# Editing an antibody against a plasmid-related protein from Salinisphaeraceae

A tyrosine in a loop between two helices marked the middle of the binding site on the target, a plasmid-related protein from Salinisphaeraceae. Acidic and polar side chains lay to one side of it, and an arginine-bearing hairpin to the other. The binder was an antibody Fv. Every structure and every judgement of binding below was computed rather than measured.

Target sequence: MRTEEILVERYGAYLTLEQLADMLHREPQSLRTSLNQETNALAPLARLRRKIGRRMYFRAADVAAFMEGEHA

Starting antibody: VH: QVQLVQSGAEVKKPGSSVKVSCRASGGNFKYSNVSWVRQAPGQGLEWMGGIIVVIDVPHYAQKFQGRVTITADASTSTAYMELSSLRSEDTAVYYCARTADDDDDDDSSDIYYLAYWGQGTLVTVSS VL: AIRMTQSPSSVSASVGDRVTITCRASQSVSSYLAWYQQKPGKAPKLLIYSASTLQSGVPSRFSGSGSGTDFTLTISSLQPEDFATYYCQQRFYSPKTFGPGTKVDIK

Structure prediction before any mutation:
């Protein structure tokens, strides 16, 4: 089963910050801090986040590509 | 005051399809998350899927994958749910529901909850 | 999918009674839990979100608590208009699973 299919099955087509933290086995606040640091290993993932109103989302397809070393 | 008004009741034969509409008034439909929830007679609530309107990418419960299509039209503030290959066990009231408007604050809630509900649409599947 | 259970399945109580309904998830859903009230023939109404936050316009006799797997809805002093079925729903995992409901009847 592909990484994207696993993420979609578990969380849906879009992940919130807390769901992304759950997937990465991180604390949500720690993840939020890491995503705001340009020198962090997660910086490519931070560039994939989408804010819609006050809500932060990550597309499951983008997260899967990042985890597999593929990101736009 | 957000209101959701759904299309009227339908009677369908097994094997056919139904498309239920959900028209929103008030609020900011474009940025909302719209879900479809059904309830068979005498039974509980079952989440079918949803869509974040502005992104226009639906997500479905795996049980309904392949039979349900959820769409939204931000220009008419209307969401749609189509269920195909109907069976008698699909007889239910179908609700649309959406999240509250996102109106300002840096509140840390990343998950919106279903604050507004349509009146429901009874779909009866019988031969 | 996350299994959600509710206890009790039904309860009969008098006006003024304290009513407690529990909801249990098969694995942690953090605080991503909502409570809904549904009266016969009506759409559900959101009461509590984020496990413990009262929705606007909901009477203060309703309260929610818990996190992880165990959650509680409490009606501190039951009123005649509280005759309804109450559902919990987790929204952390897909599908966004509802509990089976708890019917509250007023004697």
């Amino acid at each position: 089963m592909r990484t994207e299919e696993i993420l979609v099955e578990r969380y849906g087509a879009y992940l919130t910050l807390e769901q992304l933290a759950d997937m990465l086995h991180r604390e949500p606040q720690s993840l939020r801090t890491s995503l705001n640091q340009e020198t962090n290993a997660l910086a490519p993932l931070a560039r994939l986040r989408r804010k819609i109103g006050r809500r932060m989302y990550f597309r499951a397809a983008d997260v899967a590509a990042f985890m597999e070393g593929e990101h736009a | 005051q957000v209101q959701l008004v759904q299309s009227g009741a339908e009677v369908k034969k097994p094997g056919s399809s139904v498309k239920v509409s959900c028209r929103a008034s008030g609020g900011n439909f474009k940025y909302s998350n719209v879900s479809w929830v059904r309830q068979a007679p005498g039974q509980g609530l079952e989440w079918m899927g949803g869509i974040i309107v502005v992104i226009d990418v639906p997500h479905y419960a795996q049980k309904f994958q392949g039979r349900v299509t959820i769409t939204a039209d931000a220009s008419t503030s209307t969401a749609y749910m189509e269920l195909s290959s109907l069976r008698s066990e699909d007889t239910a009231v179908y609700y649309c529901a959406r999240t509250a408007d996102d109106d300002d604050d840096d509140d840390s809630s990343d998950i919106y909850y279903l604050a507004y509900w349509g009146q429901g649409t009874l779909v009866t599947v019988s031969s | 999918a996350i299994r959600m259970t509710q206890s009790p399945s039904s309860v009969s109580a008098s006006v003024g009674d304290r009513v407690t309904i529990t909801c249990r998830a098969s694995q942690s859903v953090s605080s991503y839990l909502a409570w809904y009230q549904q009266k016969p023939g009506k759409a559900p109404k959101l009461l509590i979100y984020s496990a413990s936050t009262l929705q606007s316009g909901v009477p203060s006799r309703f309260s929610g608590s818990g996190s992880g797997t165990d959650f509680t809805l409490t009606i501190s002093s039951l009123q005649p208009e509280d005759f309804a079925t109450y559902y919990c729903q987790q929204r952390f995992y897909s599908p966004k699973t509802f509990g089976p409901g708890t019917k509250v009847d007023i004697k």

Residues are numbered sequentially along each chain. H: and L: mark the antibody's heavy and light chains, and target residues have no prefix. Each round edited the working design, the best obtained up to that point.

## 1. H:D105->R + H:I111->P

Next to the starting antibody, H:D105->R + H:I111->P was predicted to bind better, and it became the working design. In CDR-H3, the rigid proline kept the isoleucine's contact with T16 and added Y57, whereas the arginine gave up the aspartate's faint contact with R54. H:D107 gained a salt bridge to R32, and H:Y112 and L:K96 hydrogen-bonded to the backbone of Y14 and Y11, respectively. This round alone could not apportion the credit.

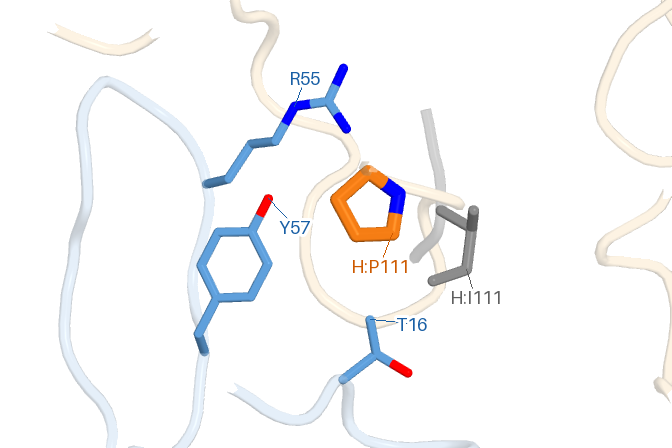
H:I111->P beside T16, R55 and Y57, with the old side chain gray, the new one orange and target residues blue. These views use one predicted model apiece and draw its polar contacts as dashes; the discussion ignores those that don't recur across predictions.

## 2. H:I55->P

All told, H:I55->P bound more strongly in the model and was carried forward. The CDR-H2 isoleucine had rested against Y14 and I52, and the proline retained only Y14. However, H:I52 now reached Y14, and H:Y112 met T16 and Q19, suggesting that a compact, stiff residue helped the surrounding loops settle.

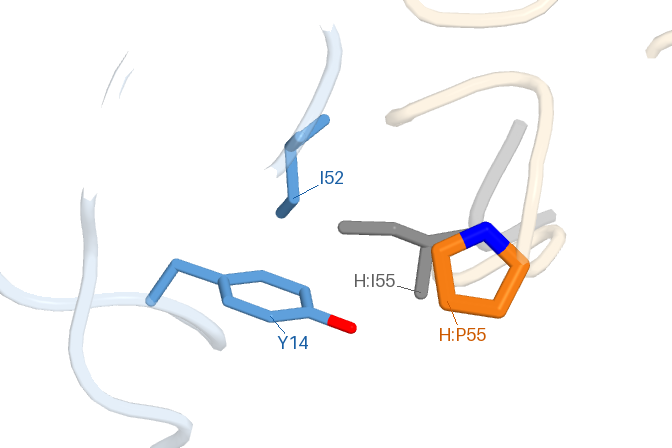
H:I55->P beside Y14 and I52.

## 3. H:V57->Y + H:P111->Q

Against the working design, H:V57->Y + H:P111->Q lowered predicted affinity and was discarded. The CDR-H2 tyrosine kept the valine's contact with A13 and hydrogen-bonded to E4, but the flexible glutamine lost the proline's hold on T16, R55 and Y57. H:D110 moved onto R55 and Y57, apparently without compensating, while H:H59 left G12.

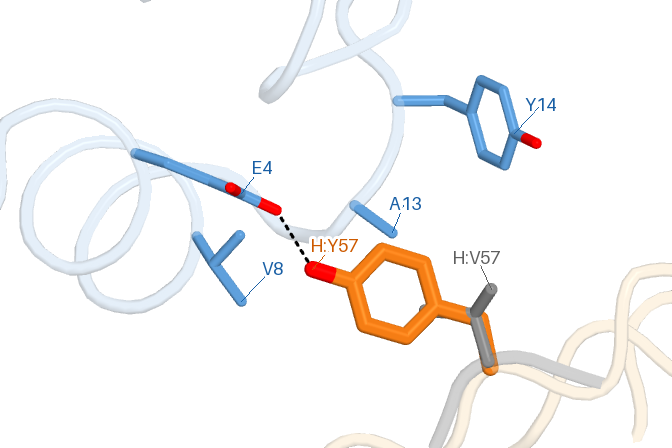
H:V57->Y beside E4, V8, A13 and Y14.

## 4. H:P55->F + L:Y93->P

With H:P55->F + L:Y93->P, predicted binding deteriorated sharply, and neither edit was kept. The phenylalanine spread beyond Y14 to R50, I52 and Y57, and the antibody shifted position. In CDR-L3, the proline touched only R10, forfeiting the tyrosine's contact with Y11 and its hydrogen bond to D22. Either the added bulk or the lost ring could have been responsible.

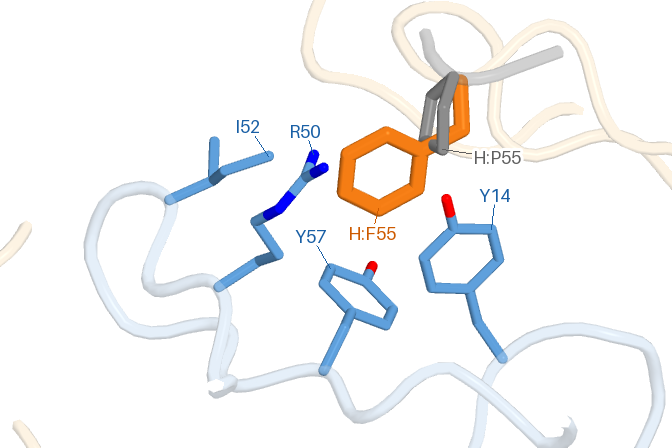
H:P55->F beside Y14, R50, I52 and Y57, with the old binder laid onto the new pose.

## 5. H:Y31->T + L:Y32->S

The pair H:Y31->T + L:Y32->S was predicted to lower affinity and was set aside. The CDR-H1 threonine kept G53 but lost I52. In CDR-L1, the tyrosine had lain across T16, E18 and Q19 and hydrogen-bonded to T16. Serine also has a hydroxyl but is much shorter, and it only grazed E18.

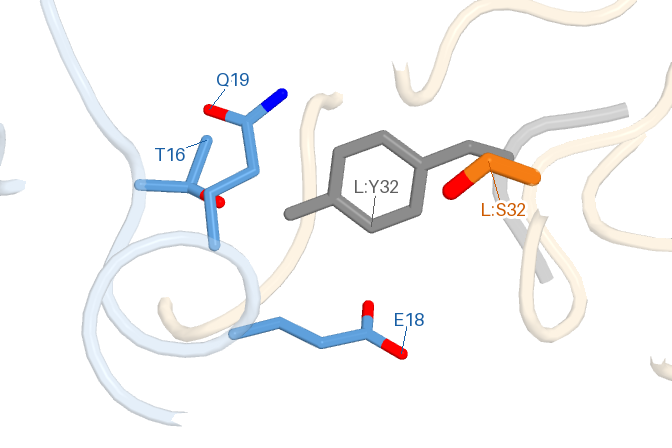
L:Y32->S beside T16, E18 and Q19.

## 6. L:S30->G + L:Y93->S

Next to the working design, L:S30->G + L:Y93->S was predicted to bind far worse and was dropped. The complex could not be placed reliably, so no new contacts could be read. The original side chains had hydrogen-bonded to E18 and D22, respectively, and stripping partners from both acids was a plausible cause.

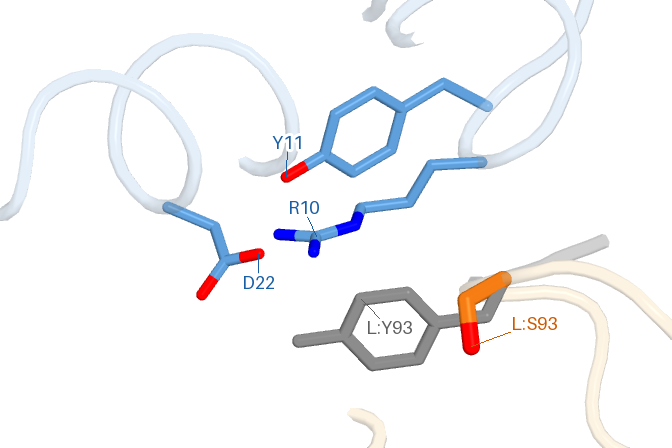
L:Y93->S beside R10, Y11 and D22.

## 7. H:Y31->G + L:S94->Y

Overall, H:Y31->G + L:S94->Y bound about as well in the model and was not adopted. The glycine abandoned I52 and G53. The new CDR-L3 tyrosine preserved the backbone hydrogen bond to R10, which needs no particular side chain, and leaned against R10, Y11 and G12. Either both edits mattered little or they offset each other.

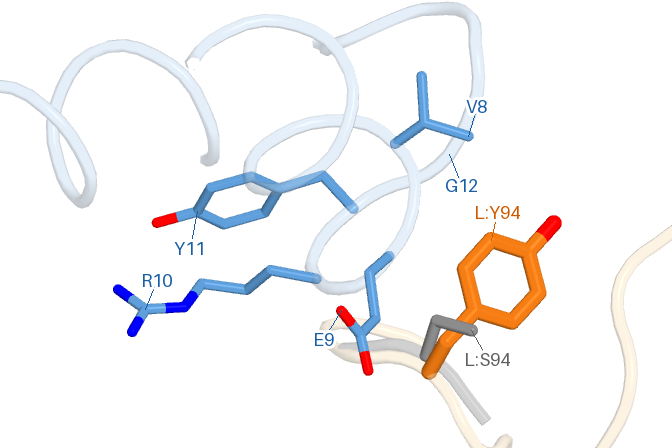
L:S94->Y beside V8, E9, R10, Y11 and G12.

## 8. H:D102->Y + L:S94->F

Relative to the working design, H:D102->Y + L:S94->F greatly lowered predicted affinity and was rejected. The CDR-H3 tyrosine still lay against R54 and R55 but could not reproduce the aspartate's salt bridge to R55. The phenylalanine behaved much like the tyrosine of round 7, making the lost charge the likelier explanation.

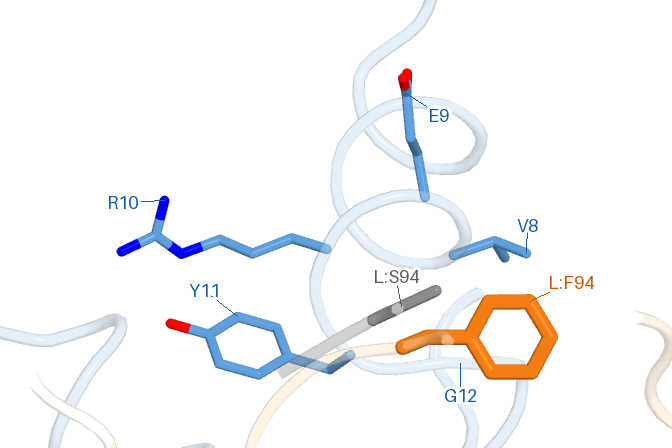
L:S94->F beside V8, E9, R10, Y11 and G12.

## 9. H:R105->D

With the reversion H:R105->D, predicted binding held steady, and the arginine stayed. It had no persistent partner, and the aspartate merely brushed K51, R54, R55 and M56. This indifference to charge suggested that H:I111->P had supplied the gain in round 1.

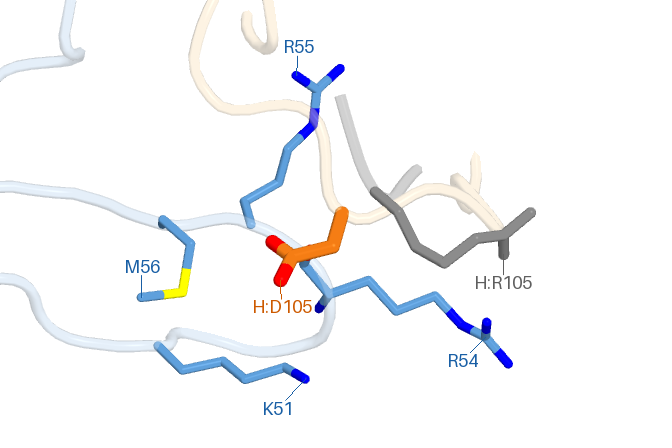
H:R105->D beside K51, R54, R55 and M56.

## 10. H:D103->S + L:Y32->M

The pair H:D103->S + L:Y32->M was predicted to weaken binding severely and was discarded. No dependable arrangement of the complex emerged. H:D103 had only skimmed R54, so suspicion fell mainly on L:Y32, whose flat ring and hydroxyl methionine could not imitate.

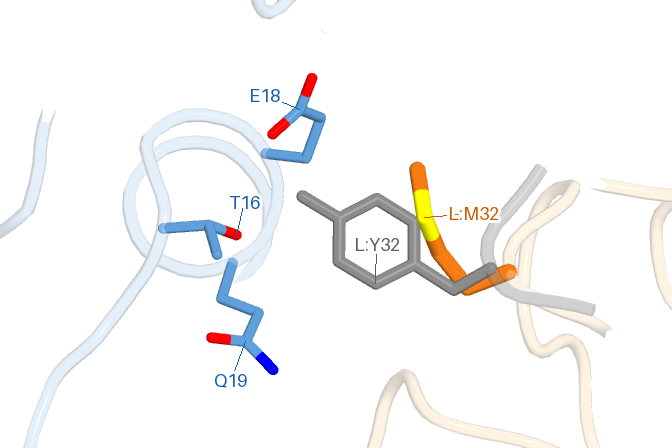
L:Y32->M beside T16, E18 and Q19.

## 11. H:D102->R + H:S109->R

Compared with the working design, H:D102->R + H:S109->R was predicted to bind worse and was not kept. The aspartate's salt bridge and the serine's hydrogen bonds, all to R55, vanished. H:R102 only brushed R54 and R55, and H:R109 grazed T16, as might be expected of positive charges brought near a basic hairpin.

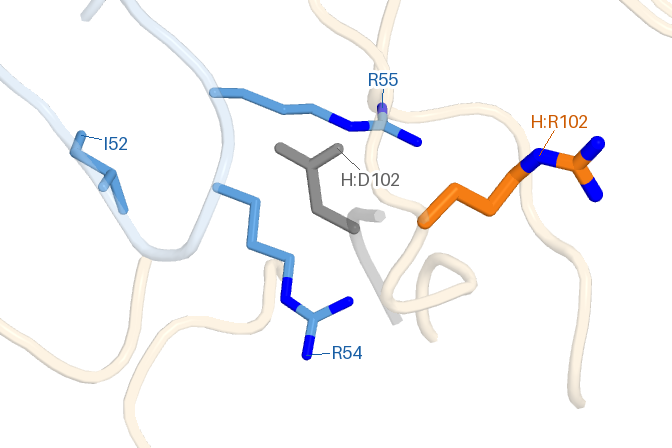
H:D102->R beside I52, R54 and R55.

## 12. H:D104->V + H:Y112->F

On balance, H:D104->V + H:Y112->F bound no differently in the model, and the working design stood. The valine lost a salt bridge to R55. The phenylalanine retained neither the tyrosine's hydrogen bonds to Q19 and the Y14 backbone nor its contacts with T16 and Y57. These losses did not explain the neutral result, which cautioned against blaming other setbacks on displacement of H:Y112.

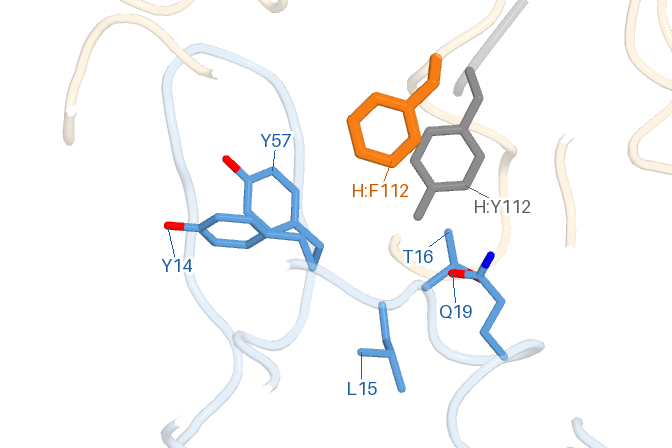
H:Y112->F beside Y14, L15, T16, Q19 and Y57.

## 13. H:D106->H

Taking the working design as the baseline, H:D106->H left predicted affinity about level and was not retained. A fleeting contact with R55 gave way to the histidine resting against M56. This stretch of CDR-H3 appeared to contribute little.

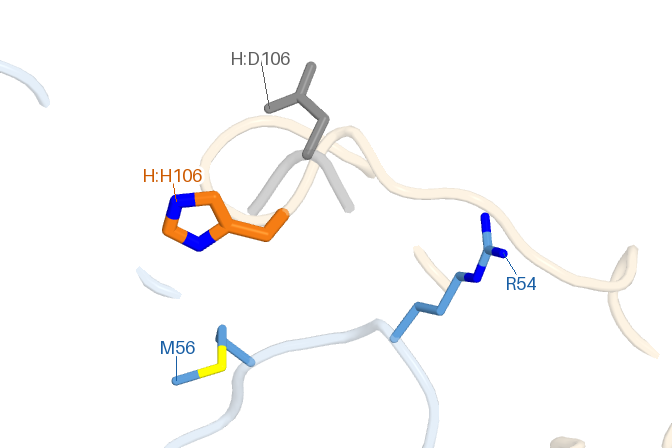
H:D106->H beside R54 and M56.

## 14. H:D106->S + L:Y93->K

With H:D106->S + L:Y93->K, predicted binding deteriorated markedly, and both edits were dropped. The serine, like the aspartate, scarcely reached R55. The lysine still touched R10 and Y11 and replaced the hydrogen bond to D22 with a salt bridge. Given the tolerance at H:106, the result suggested that a complementary charge could not substitute for the tyrosine's shape.

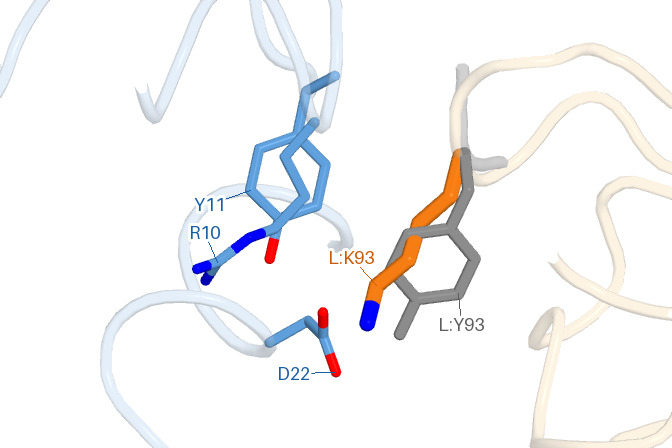
L:Y93->K beside R10, Y11 and D22.

## 15. H:V57->T + L:R91->T

The pair H:V57->T + L:R91->T was predicted to enhance affinity greatly and became the working design. At H:57, a polar side chain of similar size exchanged contact with A13 for Y14. At L:91 in CDR-L3, both old and new residues only grazed Q19, while L:Y32 lost touch with it. These modest changes did not explain so large a gain, and neither edit was tested alone.

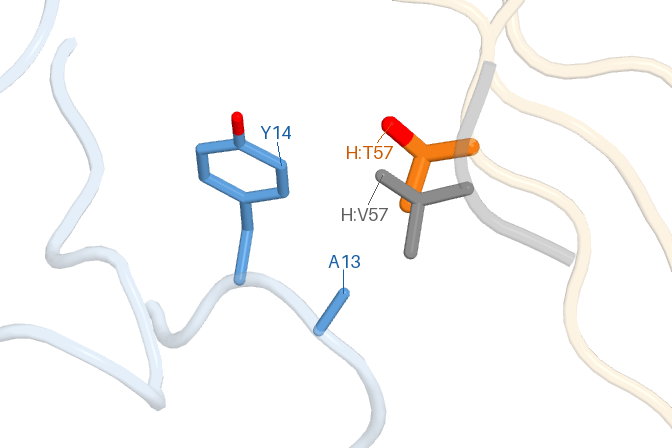
H:V57->T beside A13 and Y14.

## 16. H:P111->K + L:Y32->F

Next to the new working design, H:P111->K + L:Y32->F was predicted to bind far worse and was rejected. The lysine kept the proline's partners but placed a flexible, positive side chain beside R55. The phenylalanine still covered T16 and E18 but lacked the hydroxyl that had bonded to T16. New CDR-H3 hydrogen bonds to R54 and R55 apparently did not compensate.

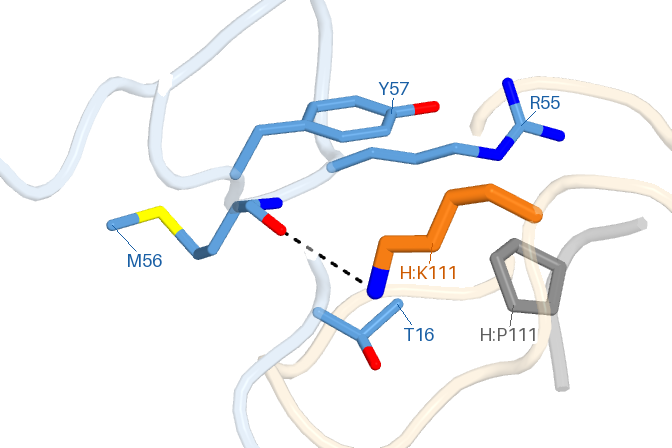
H:P111->K beside T16, R55, M56 and Y57.

## 17. L:Y32->R

All told, L:Y32->R bound much more weakly in the model and was discarded. The arginine formed a salt bridge with E18 but surrendered the tyrosine's hydrogen bond to T16 and its close fit over T16 and E18. As a lone edit, it gave the clearest evidence that this position favored tyrosine over an opposing charge.

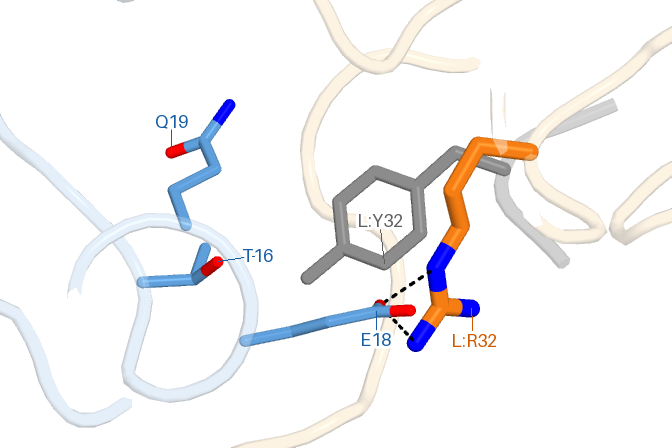
L:Y32->R beside T16, E18 and Q19.

## The final design and the preferences of the site

The best design came from round 15 and carried H:I55->P + H:V57->T + H:D105->R + H:I111->P + L:R91->T. It was predicted to bind far better than the starting antibody, with a confidently modelled interface.

Final antibody: VH: QVQLVQSGAEVKKPGSSVKVSCRASGGNFKYSNVSWVRQAPGQGLEWMGGIIVVPDTPHYAQKFQGRVTITADASTSTAYMELSSLRSEDTAVYYCARTADDDDRDDSSDPYYLAYWGQGTLVTVSS VL: AIRMTQSPSSVSASVGDRVTITCRASQSVSSYLAWYQQKPGKAPKLLIYSASTLQSGVPSRFSGSGSGTDFTLTISSLQPEDFATYYCQQTFYSPKTFGPGTKVDIK

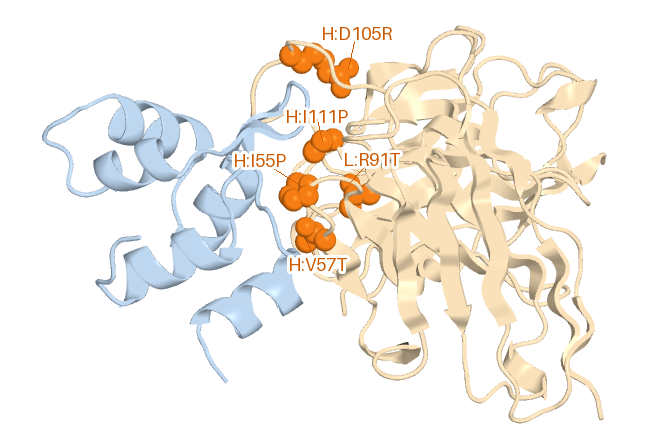
The final complex, with the target pale blue, the antibody pale orange and side chains that differ from the start as orange spheres.

The predictions favored two light-chain tyrosines, each combining a broad ring with a hydrogen bond: L:Y32 at T16 and E18, and L:Y93 at R10, Y11 and D22. Every variant replacing either fared worse, although most carried a second edit. Between them, L:F92 lay over E18, Q19 and D22 and was never varied.

In the heavy chain, the predictions favored compact prolines at H:55, against Y14, and at H:111, against T16, R55 and Y57, together with an acid at H:102 facing R55. Threonines at H:57 and L:91 were favored as a pair. H:105 and H:106 tolerated change, as did H:31, H:104, H:112 and L:94 in the combinations tried. The changes to avoid, on this computed evidence, were positive charge beside R54 and R55, long flexible side chains at H:111, and trading either light-chain tyrosine for a smaller residue or a salt bridge.